# Minibinder mutations at the surface of a DUF2750 domain-containing protein

The binder covered a mixed surface of helices, strands and loops on a DUF2750 domain-containing protein, where exposed hydrophobic side chains lay beside acidic ones. All structures and binding outcomes described here came from computation, and none was measured.

Target sequence: MKINIQEIENVSKLNPFDRYNYFIKKLADFEIFYTLKNENDNYVISELENHQLFPIWNFKEFAELCLIDEWKNYKITELSLDDFQDEIIDLISNENYLLNVFPVGLKTGFVVDLEEFIHDLKEELDKY

Starting 72-residue binder: MATPEQLEELRRALKALAEQGDPVEMGRVLRRFAAKYGPEGAKDVFRDVYERYTDEKSKRQRGRLAERLREQ

Co-folded model of the target and the binder:
């Protein structure tokens, strides 16, 4: 399903927690999400103080808003919930990353750990 | 609705968590507060404490390449 320009503008203006709730609902519904890779096909990680953050978005159009400055040339990469289960959970767990859910421009999104994210996602999936 | 005293306690708790560098717990505390008292009063605290913390402590805006690197 595609997202229109009006929804992009409305959702991008929400505070980080409201964007997180939107993200969880859309991920449970569409079962795909996006992140970034560099030219060497490595996942892009940002830093928040002494934490390392793995960024995620629910539509390509939202990730595109963040391709500025140092992130200008990174590649937006589509992942499925199968990819999350088979690869991303282990990556985040082994490297002790936090999730940066739905950054916008230069603003950080809502920061959660993997356990809390999985809990919230499972709760949303149970509604379907 | 949260009282002014409850909002001040929230700000104090979040500032302490920001000093500890614990954005996950900051988010949890804000979520529980908004669930209990409604989100309206918490919006200013989200902006003034949470978003300020993430804006000030993020490294991607300083021109550093923030990627998972292996030197090989």
């Amino acid at each position: 399903m595609k997202i229109n320009i009006q929804e992009i503008e409305n959702v991008s203006k929400l505070n980080p927690f409201d964007r997180y709730n939107y993200f969880i609902k859309k991920l449970a519904d569409f079962e795909i999400f996006y992140t970034l890779k560099n030219e060497n096909d490595n996942y892009v990680i940002s830093e928040l103080e002494n934490h390392q953050l793995f960024p995620i978005w629910n539509f390509k159009e939202f990730a595109e808003l963040c391709l500025i400055d140092e992130w200008k040339n990174y590649k937006i990469t589509e992942l499925s919930l199968d990819d999350f289960q088979d690869e991303i959970i282990d990556l985040i767990s082994n490297e002790n990353y936090l999730l940066n859910v739905f950054p916008v421009g230069l603003k950080t999104g809502f920061v959660v750990d993997l356990e809390e994210f999985i809990h919230d996602l499972k709760e949303e999936l149970d509604k379907y | 609705m949260a009282t002014p005293e409850q909002l001040e306690e929230l700000r104090r708790a979040l500032k302490a968590l920001a000093e500890q560098g614990d954005p996950v717990e900051m988010g949890r505390v804000l979520r529980r507060f908004a669930a209990k008292y409604g989100p309206e009063g918490a919006k200013d605290v989200f902006r003034d404490v949470y978003e300020r913390y993430t804006d000030e402590k993020s490294k991607r805006q300083r021109g550093r390449l923030a990627e998972r690197l292996r030197e090989q």

The binder met the target mainly through its helices 2, 3 and 4. Each round mutated the incumbent, the best binder so far, and was compared with it.

## Contacts along binder helices 2, 3 and 4

Round 1 changed arginine 68 and arginine 70 to glutamine, and predicted binding was essentially unchanged. In helix 4, binder Arg68 had no lasting contact, while Arg70 gave up a salt bridge to target Glu95 that was apparently dispensable. The starting design remained the incumbent.

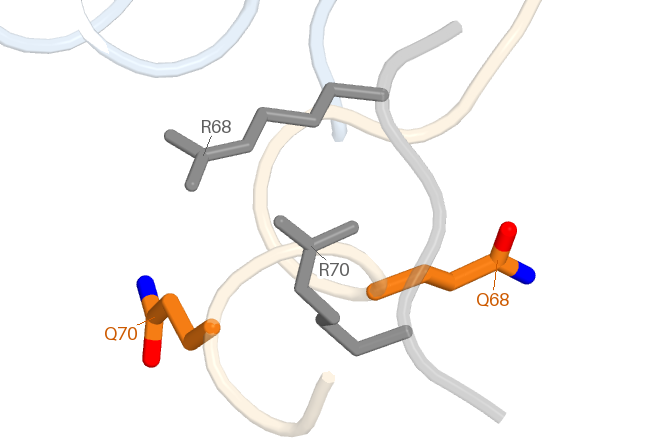
Arginine 68 and arginine 70 to glutamine, with the old binder overlaid on the new pose and no target residue near enough to draw (old side chains gray, new ones orange, target residues blue wherever shown). Only one of the repeated predictions is pictured each time, with dashes for its possible hydrogen bonds; the discussion ignores those that don't recur across predictions.

In round 2, proline 23 to glutamate, arginine 28 to asparagine and alanine 66 to glutamate were predicted to destabilize the complex severely. The binder could no longer be placed reliably. Its Pro23 had rested against target Leu48, His51 and Val111, and its Arg28 had paired with target Asp113 and Glu116, whereas Ala66 was peripheral. Putting a charge on a largely hydrophobic patch and removing one from an acidic patch were both plausible causes.

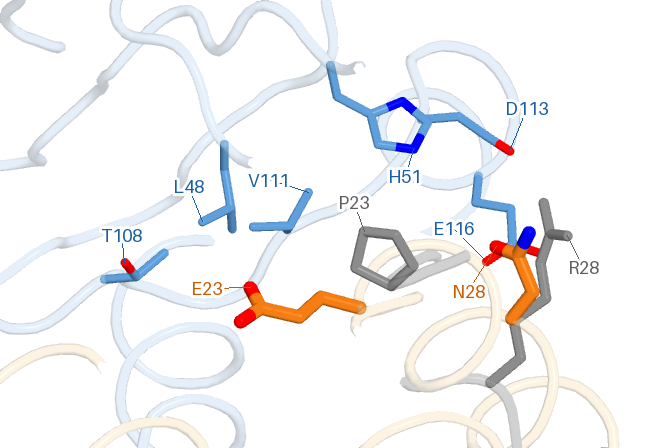
Proline 23 to glutamate and arginine 28 to asparagine, with target Leu48, His51, Val111, Asp113 and Glu116.

Round 3 combined arginine 31 to proline, tyrosine 53 to alanine and glutamate 67 to glycine, and predicted binding was sharply reduced. Proline, which tends to disrupt helices, kept contact with target Phe17 but lost Phe110 and the salt bridges to Glu116 and Asp120. Binder Ala53 only grazed target Leu48 and no longer hydrogen-bonded to Glu49. Position 67 had no steady partner in either form, and the binder shifted on the target.

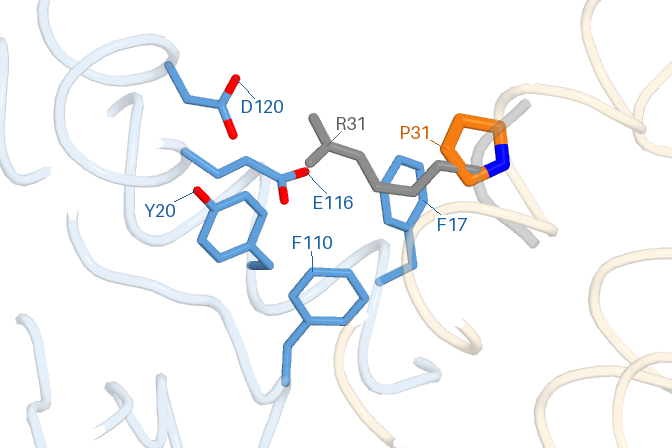
Arginine 31 to proline, with target Phe17, Phe110, Glu116 and Asp120.

Arginine 28 to glutamine and tyrosine 50 to asparagine, in round 4, were predicted to be very harmful. No dependable pose emerged. The pair removed the charge facing target Asp113 and Glu116, along with a ring that had lain against target Phe110 and hydrogen-bonded to the Val111 backbone. Either loss could have been responsible.

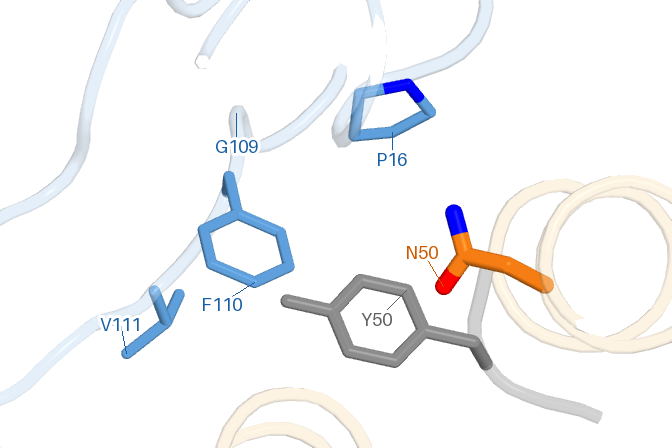
Tyrosine 50 to asparagine, with target Pro16, Gly109, Phe110 and Val111.

## Target Phe17 and the acidic patch

Round 5 changed lysine 43 to glutamate, which reduced predicted binding. The lysine, in helix 3, had only brushed target Asn15. The glutamate lay against target Phe17, while binder Arg31 lost its packing on Phe17 and Phe110. A negative charge may have been poorly suited to this aromatic surface beside target Asp18.

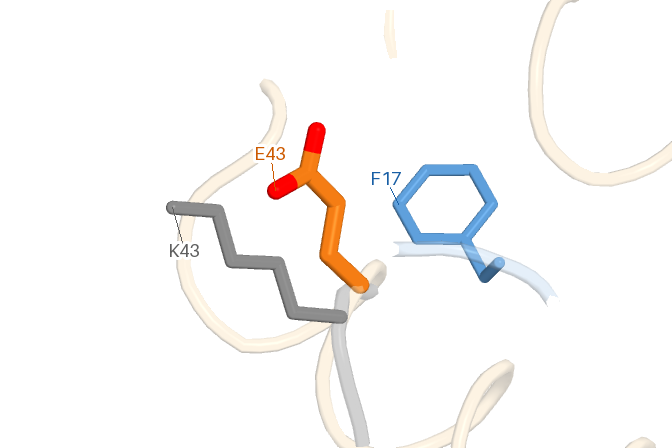
Lysine 43 to glutamate near target Phe17, with the old binder overlaid on the new pose.

With arginine 28 to lysine and leucine 30 to methionine in round 6, predicted binding improved. Binder Lys28 kept the salt bridge to target Asp113, though it only packed against Glu116. The flexible methionine reached target Phe17, which leucine had not steadily touched, and binder Lys43 settled against target Asn15, Phe17 and Asp18. Fuller coverage of Phe17 was a likely explanation, although the mutations were not tested separately. Both entered the incumbent.

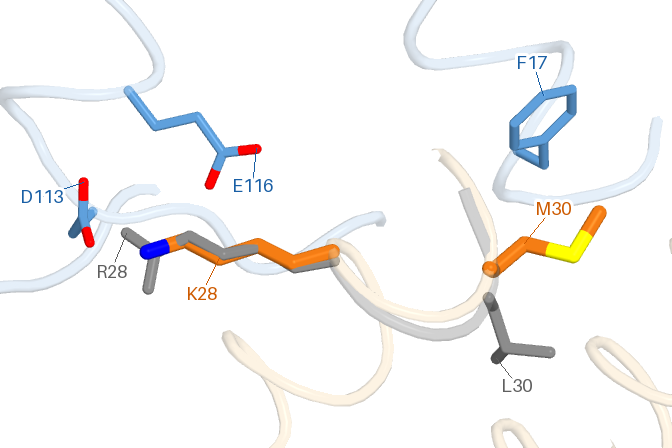
Arginine 28 to lysine and leucine 30 to methionine, with target Phe17, Asp113 and Glu116.

Round 7 tested valine 24 to histidine and arginine 60 to histidine, a pair predicted to destabilize the complex greatly. Binder His24 formed hydrogen bonds to target Asp113 and Glu116 but lost valine's packing on Val111 and Val112. Binder His60 kept neither arginine's hydrogen bonds to the target backbone at Cys66 and Gly105 nor its contact with Trp71. The pose moved, and the new polar contacts apparently did not compensate.

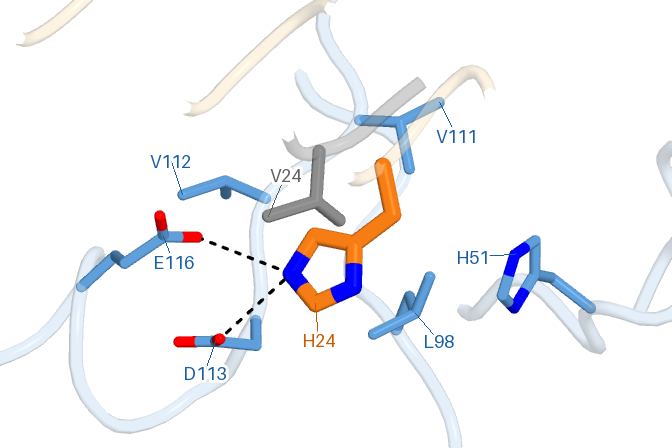
Valine 24 to histidine, with target Leu98, Val111, Val112, Asp113 and Glu116.

Arginine 31 to lysine, in round 8, was predicted to be helpful and was carried forward. Like arginine, lysine laid its aliphatic stem against target Phe17 and Phe110 and paired its charge with Glu116 and Asp120. Binder Arg47 gained contact with target Pro16, but the contacts otherwise did little to explain the improvement.

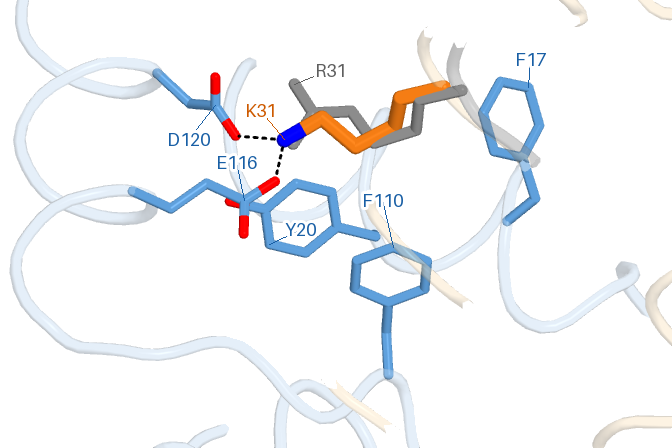
Arginine 31 to lysine, with target Phe17, Phe110, Glu116 and Asp120.

## Binder helix 4 and the Phe17 region

In round 9, leucine 69 to arginine and arginine 70 to glutamate were predicted to be harmful. The original helix 4 residues had touched target Tyr97 and Asn42, respectively, and neither replacement found a partner. Hydrogen bonds from binder Lys43 and Arg47 to target residues 13–15 also disappeared, suggesting an effect across the interface.

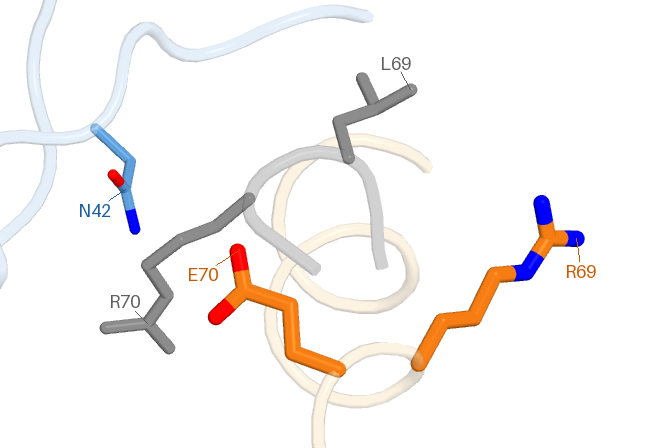
Leucine 69 to arginine and arginine 70 to glutamate near target Asn42, with the old binder overlaid on the new pose.

Predicted binding fell steeply in round 10, with methionine 30 to proline. Position 30 lost target Phe17, as did binder Ala34 and Lys43. Proline lacks methionine's reach and may also have distorted helix 2.

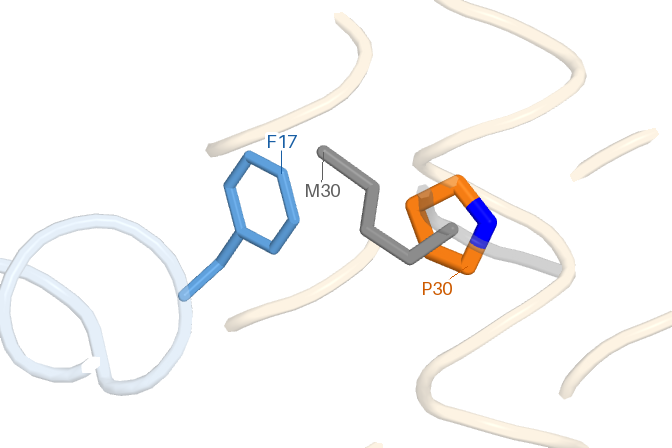
Methionine 30 to proline, with target Phe17.

Round 11 brought lysine 28 to arginine, methionine 30 to phenylalanine and arginine 62 to phenylalanine, and was predicted to destabilize the complex. Binder Arg28 bridged to target Asp113 and Glu116, binder Phe30 still touched target Phe17, and binder Phe62 traded target Tyr74 for Ser46 and Trp71. However, binder Ala34 lost target Phe17 and Val24 lost target Asp113, so the bulkier residues may have unsettled helix 2.

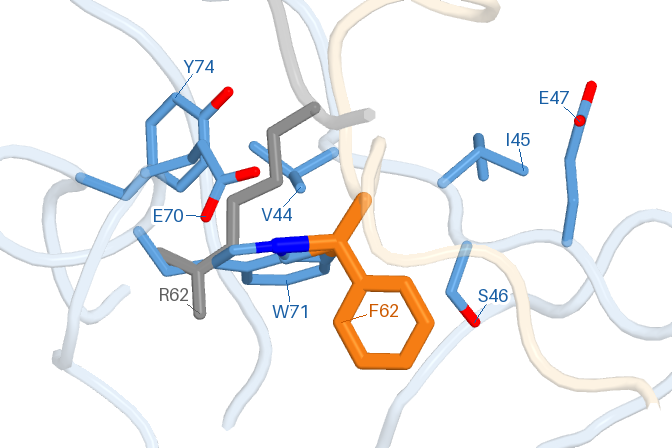
Arginine 62 to phenylalanine, with target Ser46, Glu47, Trp71 and Tyr74.

Methionine 30 to aspartate, lysine 43 to alanine and glutamate 51 to arginine together reduced predicted binding drastically in round 12. The complex had no trustworthy pose. Aspartate replaced a hydrophobic partner of target Phe17, alanine removed a salt bridge to target Asp18, and arginine added positive charge near target Arg19 and Lys107. Any of these could have contributed.

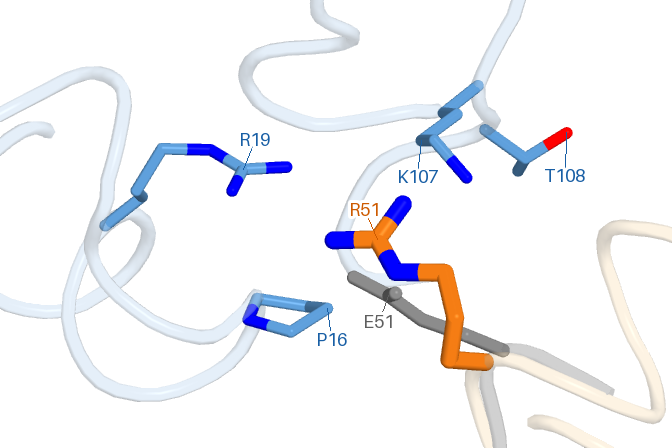
Glutamate 51 to arginine, with target Pro16, Arg19, Lys107 and Thr108.

Round 13 paired lysine 28 to arginine with arginine 62 to glutamate, and predicted binding was reduced. Binder Arg28 again bridged to target Asp113 and Glu116, so an extra salt bridge was no guarantee of benefit. Binder Glu62 lost target Tyr74 and sat at the edge of target Glu70, where like charges may have repelled.

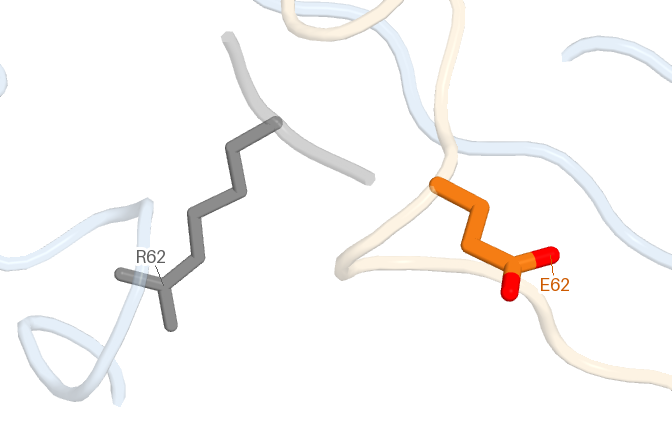
Arginine 62 to glutamate, with the old binder overlaid on the new pose and no target residue within drawing range.

In round 14, lysine 28 to alanine, phenylalanine 46 to methionine and arginine 62 to leucine were predicted to be highly harmful. Alanine gave up the salt bridge to target Asp113, methionine kept target Phe17 but lost Phe110, and leucine exchanged target Tyr74 for Glu47. The binder shifted, and its Met30 and Lys43 left target Phe17, consistent with a loosened hydrophobic center.

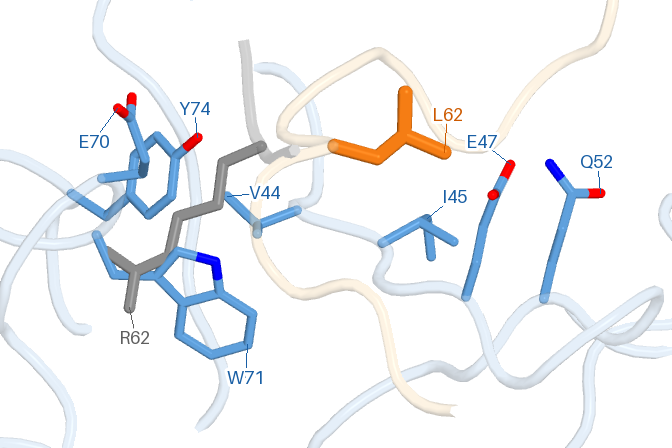
Arginine 62 to leucine, with target Glu47, Glu70, Trp71 and Tyr74.

## Binder helix 3 and the target edges it spans

Round 15 changed tyrosine 53 to phenylalanine, and predicted binding was greatly reduced. The ring still packed against target Leu48, but without a hydroxyl it could not hydrogen-bond to Glu49. Binder Lys43 and Arg47 also lost hydrogen bonds to target residues 13–15. The hydroxyl may therefore have helped to position all of helix 3.

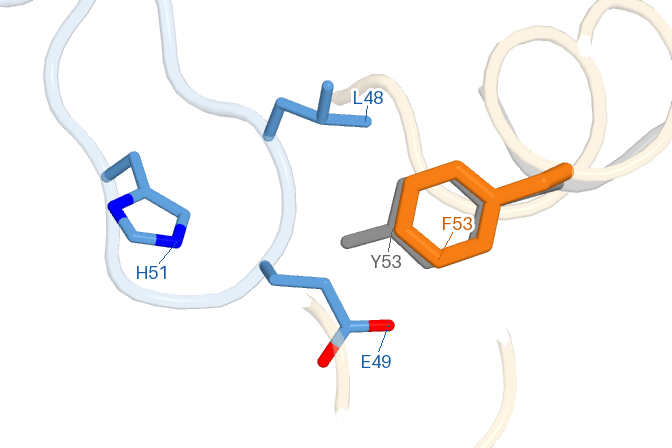
Tyrosine 53 to phenylalanine, with target Leu48, Glu49 and His51.

Arginine 47 to glutamine, arginine 64 to asparagine and arginine 68 to histidine, in round 16, were predicted to stabilize the complex. Binder Gln47 kept the packing on target Asn15 and Pro16 and gave up backbone hydrogen bonds to Lys13 and Leu14, but it removed a positive charge close to target Arg19. Binder Asn64 gained a hydrogen bond to target Asp69, while His68 had no steady partner. New salt bridges joined binder Glu51 to target Lys107 and binder Lys59 to target Glu47. Relief of repulsion may have helped, though no mutation was isolated. All three joined the incumbent.

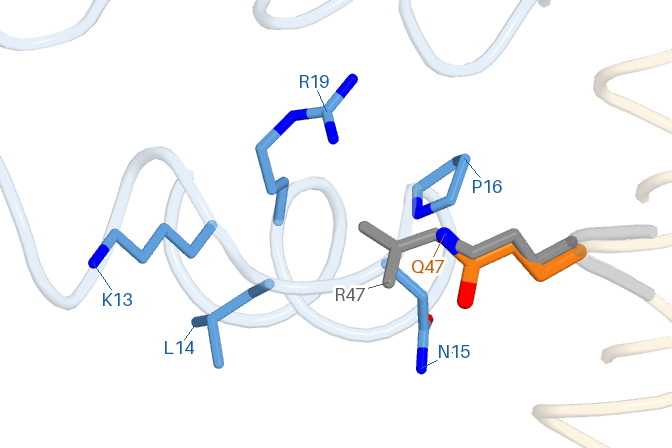
Arginine 47 to glutamine, with target Lys13, Leu14, Asn15, Pro16 and Arg19.

Round 17 introduced glutamine 47 to alanine and lysine 57 to alanine, which reduced predicted binding. Binder Ala47 scarcely reached target Asn15 and Pro16. Binder Ala57 still touched target Leu48 and Glu49, but the main-chain hydrogen bond to Glu49 was lost. Since alanine retains the necessary backbone atoms, that loss probably reflected the accompanying shift in pose.

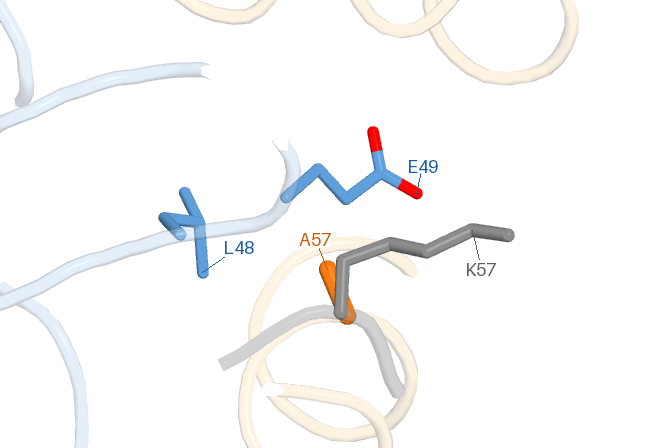
Lysine 57 to alanine, with target Leu48 and Glu49.

In round 18, glutamate 51 to leucine was predicted to be harmful. Leucine preserved the packing on target Pro16 but could not pair with Lys107, and the salt bridge from binder Lys59 to target Glu47 also disappeared. This basic corner of the target seemed to prefer an acidic partner.

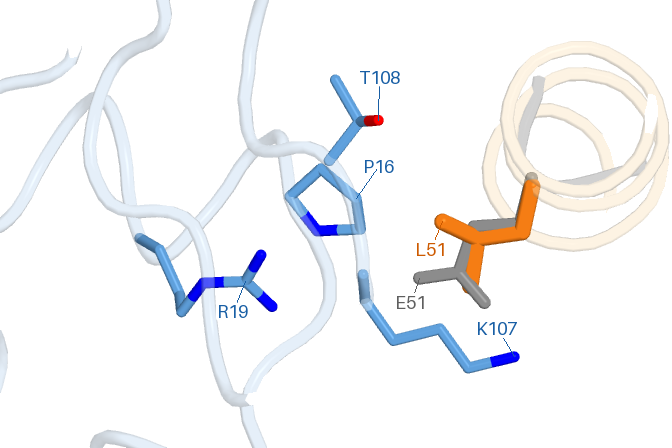
Glutamate 51 to leucine, with target Pro16, Arg19 and Lys107.

Tyrosine 53 to glutamate, in round 19, was predicted to destabilize the complex strongly. Glutamate kept neither the packing on target Leu48 nor the hydrogen bond to Glu49, whose charge probably repelled it. Together with the phenylalanine and alanine variants, this suggested that the site needed both a ring and a hydrogen-bond donor.

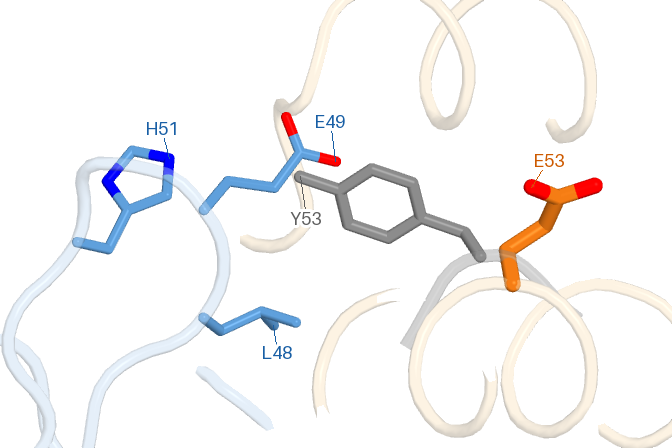
Tyrosine 53 to glutamate, with target Leu48, Glu49 and His51.

## The interface as a whole

The round 16 design was the best overall, with a confidently modelled interface and predicted binding much improved over the start. It carried Lys28, Met30, Lys31, Gln47, Asn64 and His68.

Final binder: MATPEQLEELRRALKALAEQGDPVEMGKVMKRFAAKYGPEGAKDVFQDVYERYTDEKSKRQRGNLAEHLREQ

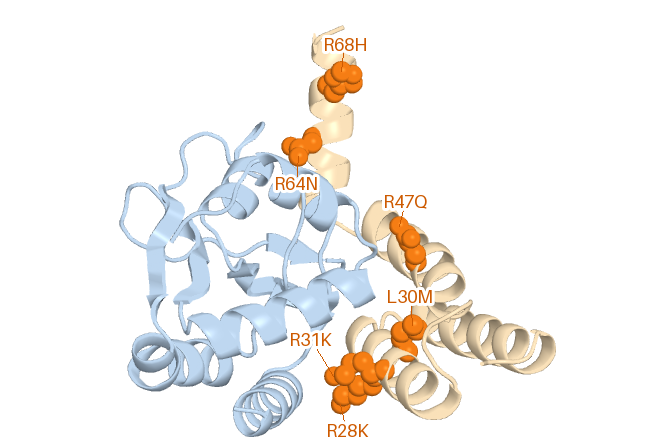
The final complex, with the target pale blue, the binder pale orange and side chains that differ from the start as orange spheres.

The predictions favored covering target Phe17 and Phe110 with binder Met30, Phe46 and the stem of Lys31, and placing compact, nonpolar Pro23 and Val24 against the target strands. Positive side chains at binder positions 28, 31 and 43 suited target Asp113, Glu116, Asp120 and Asp18, and the best design used lysine at each. Near target Arg19 and Lys107, the favored binder residues were neutral Gln47 and acidic Glu51. Binder Tyr53 offered the preferred combination of packing and hydrogen bonding at target Leu48 and Glu49. Binder Tyr50 and Arg60 bonded to the target backbone and appeared worth keeping, although they were only changed alongside other residues.

The predictions disfavored proline at binder positions 30 and 31, acidic residues facing Phe17 or the target's carboxylates, and shortened side chains at the main contacts. Several rounds also suggested caution with any mutation that gains a local contact while loosening the binder's hold around target Phe17.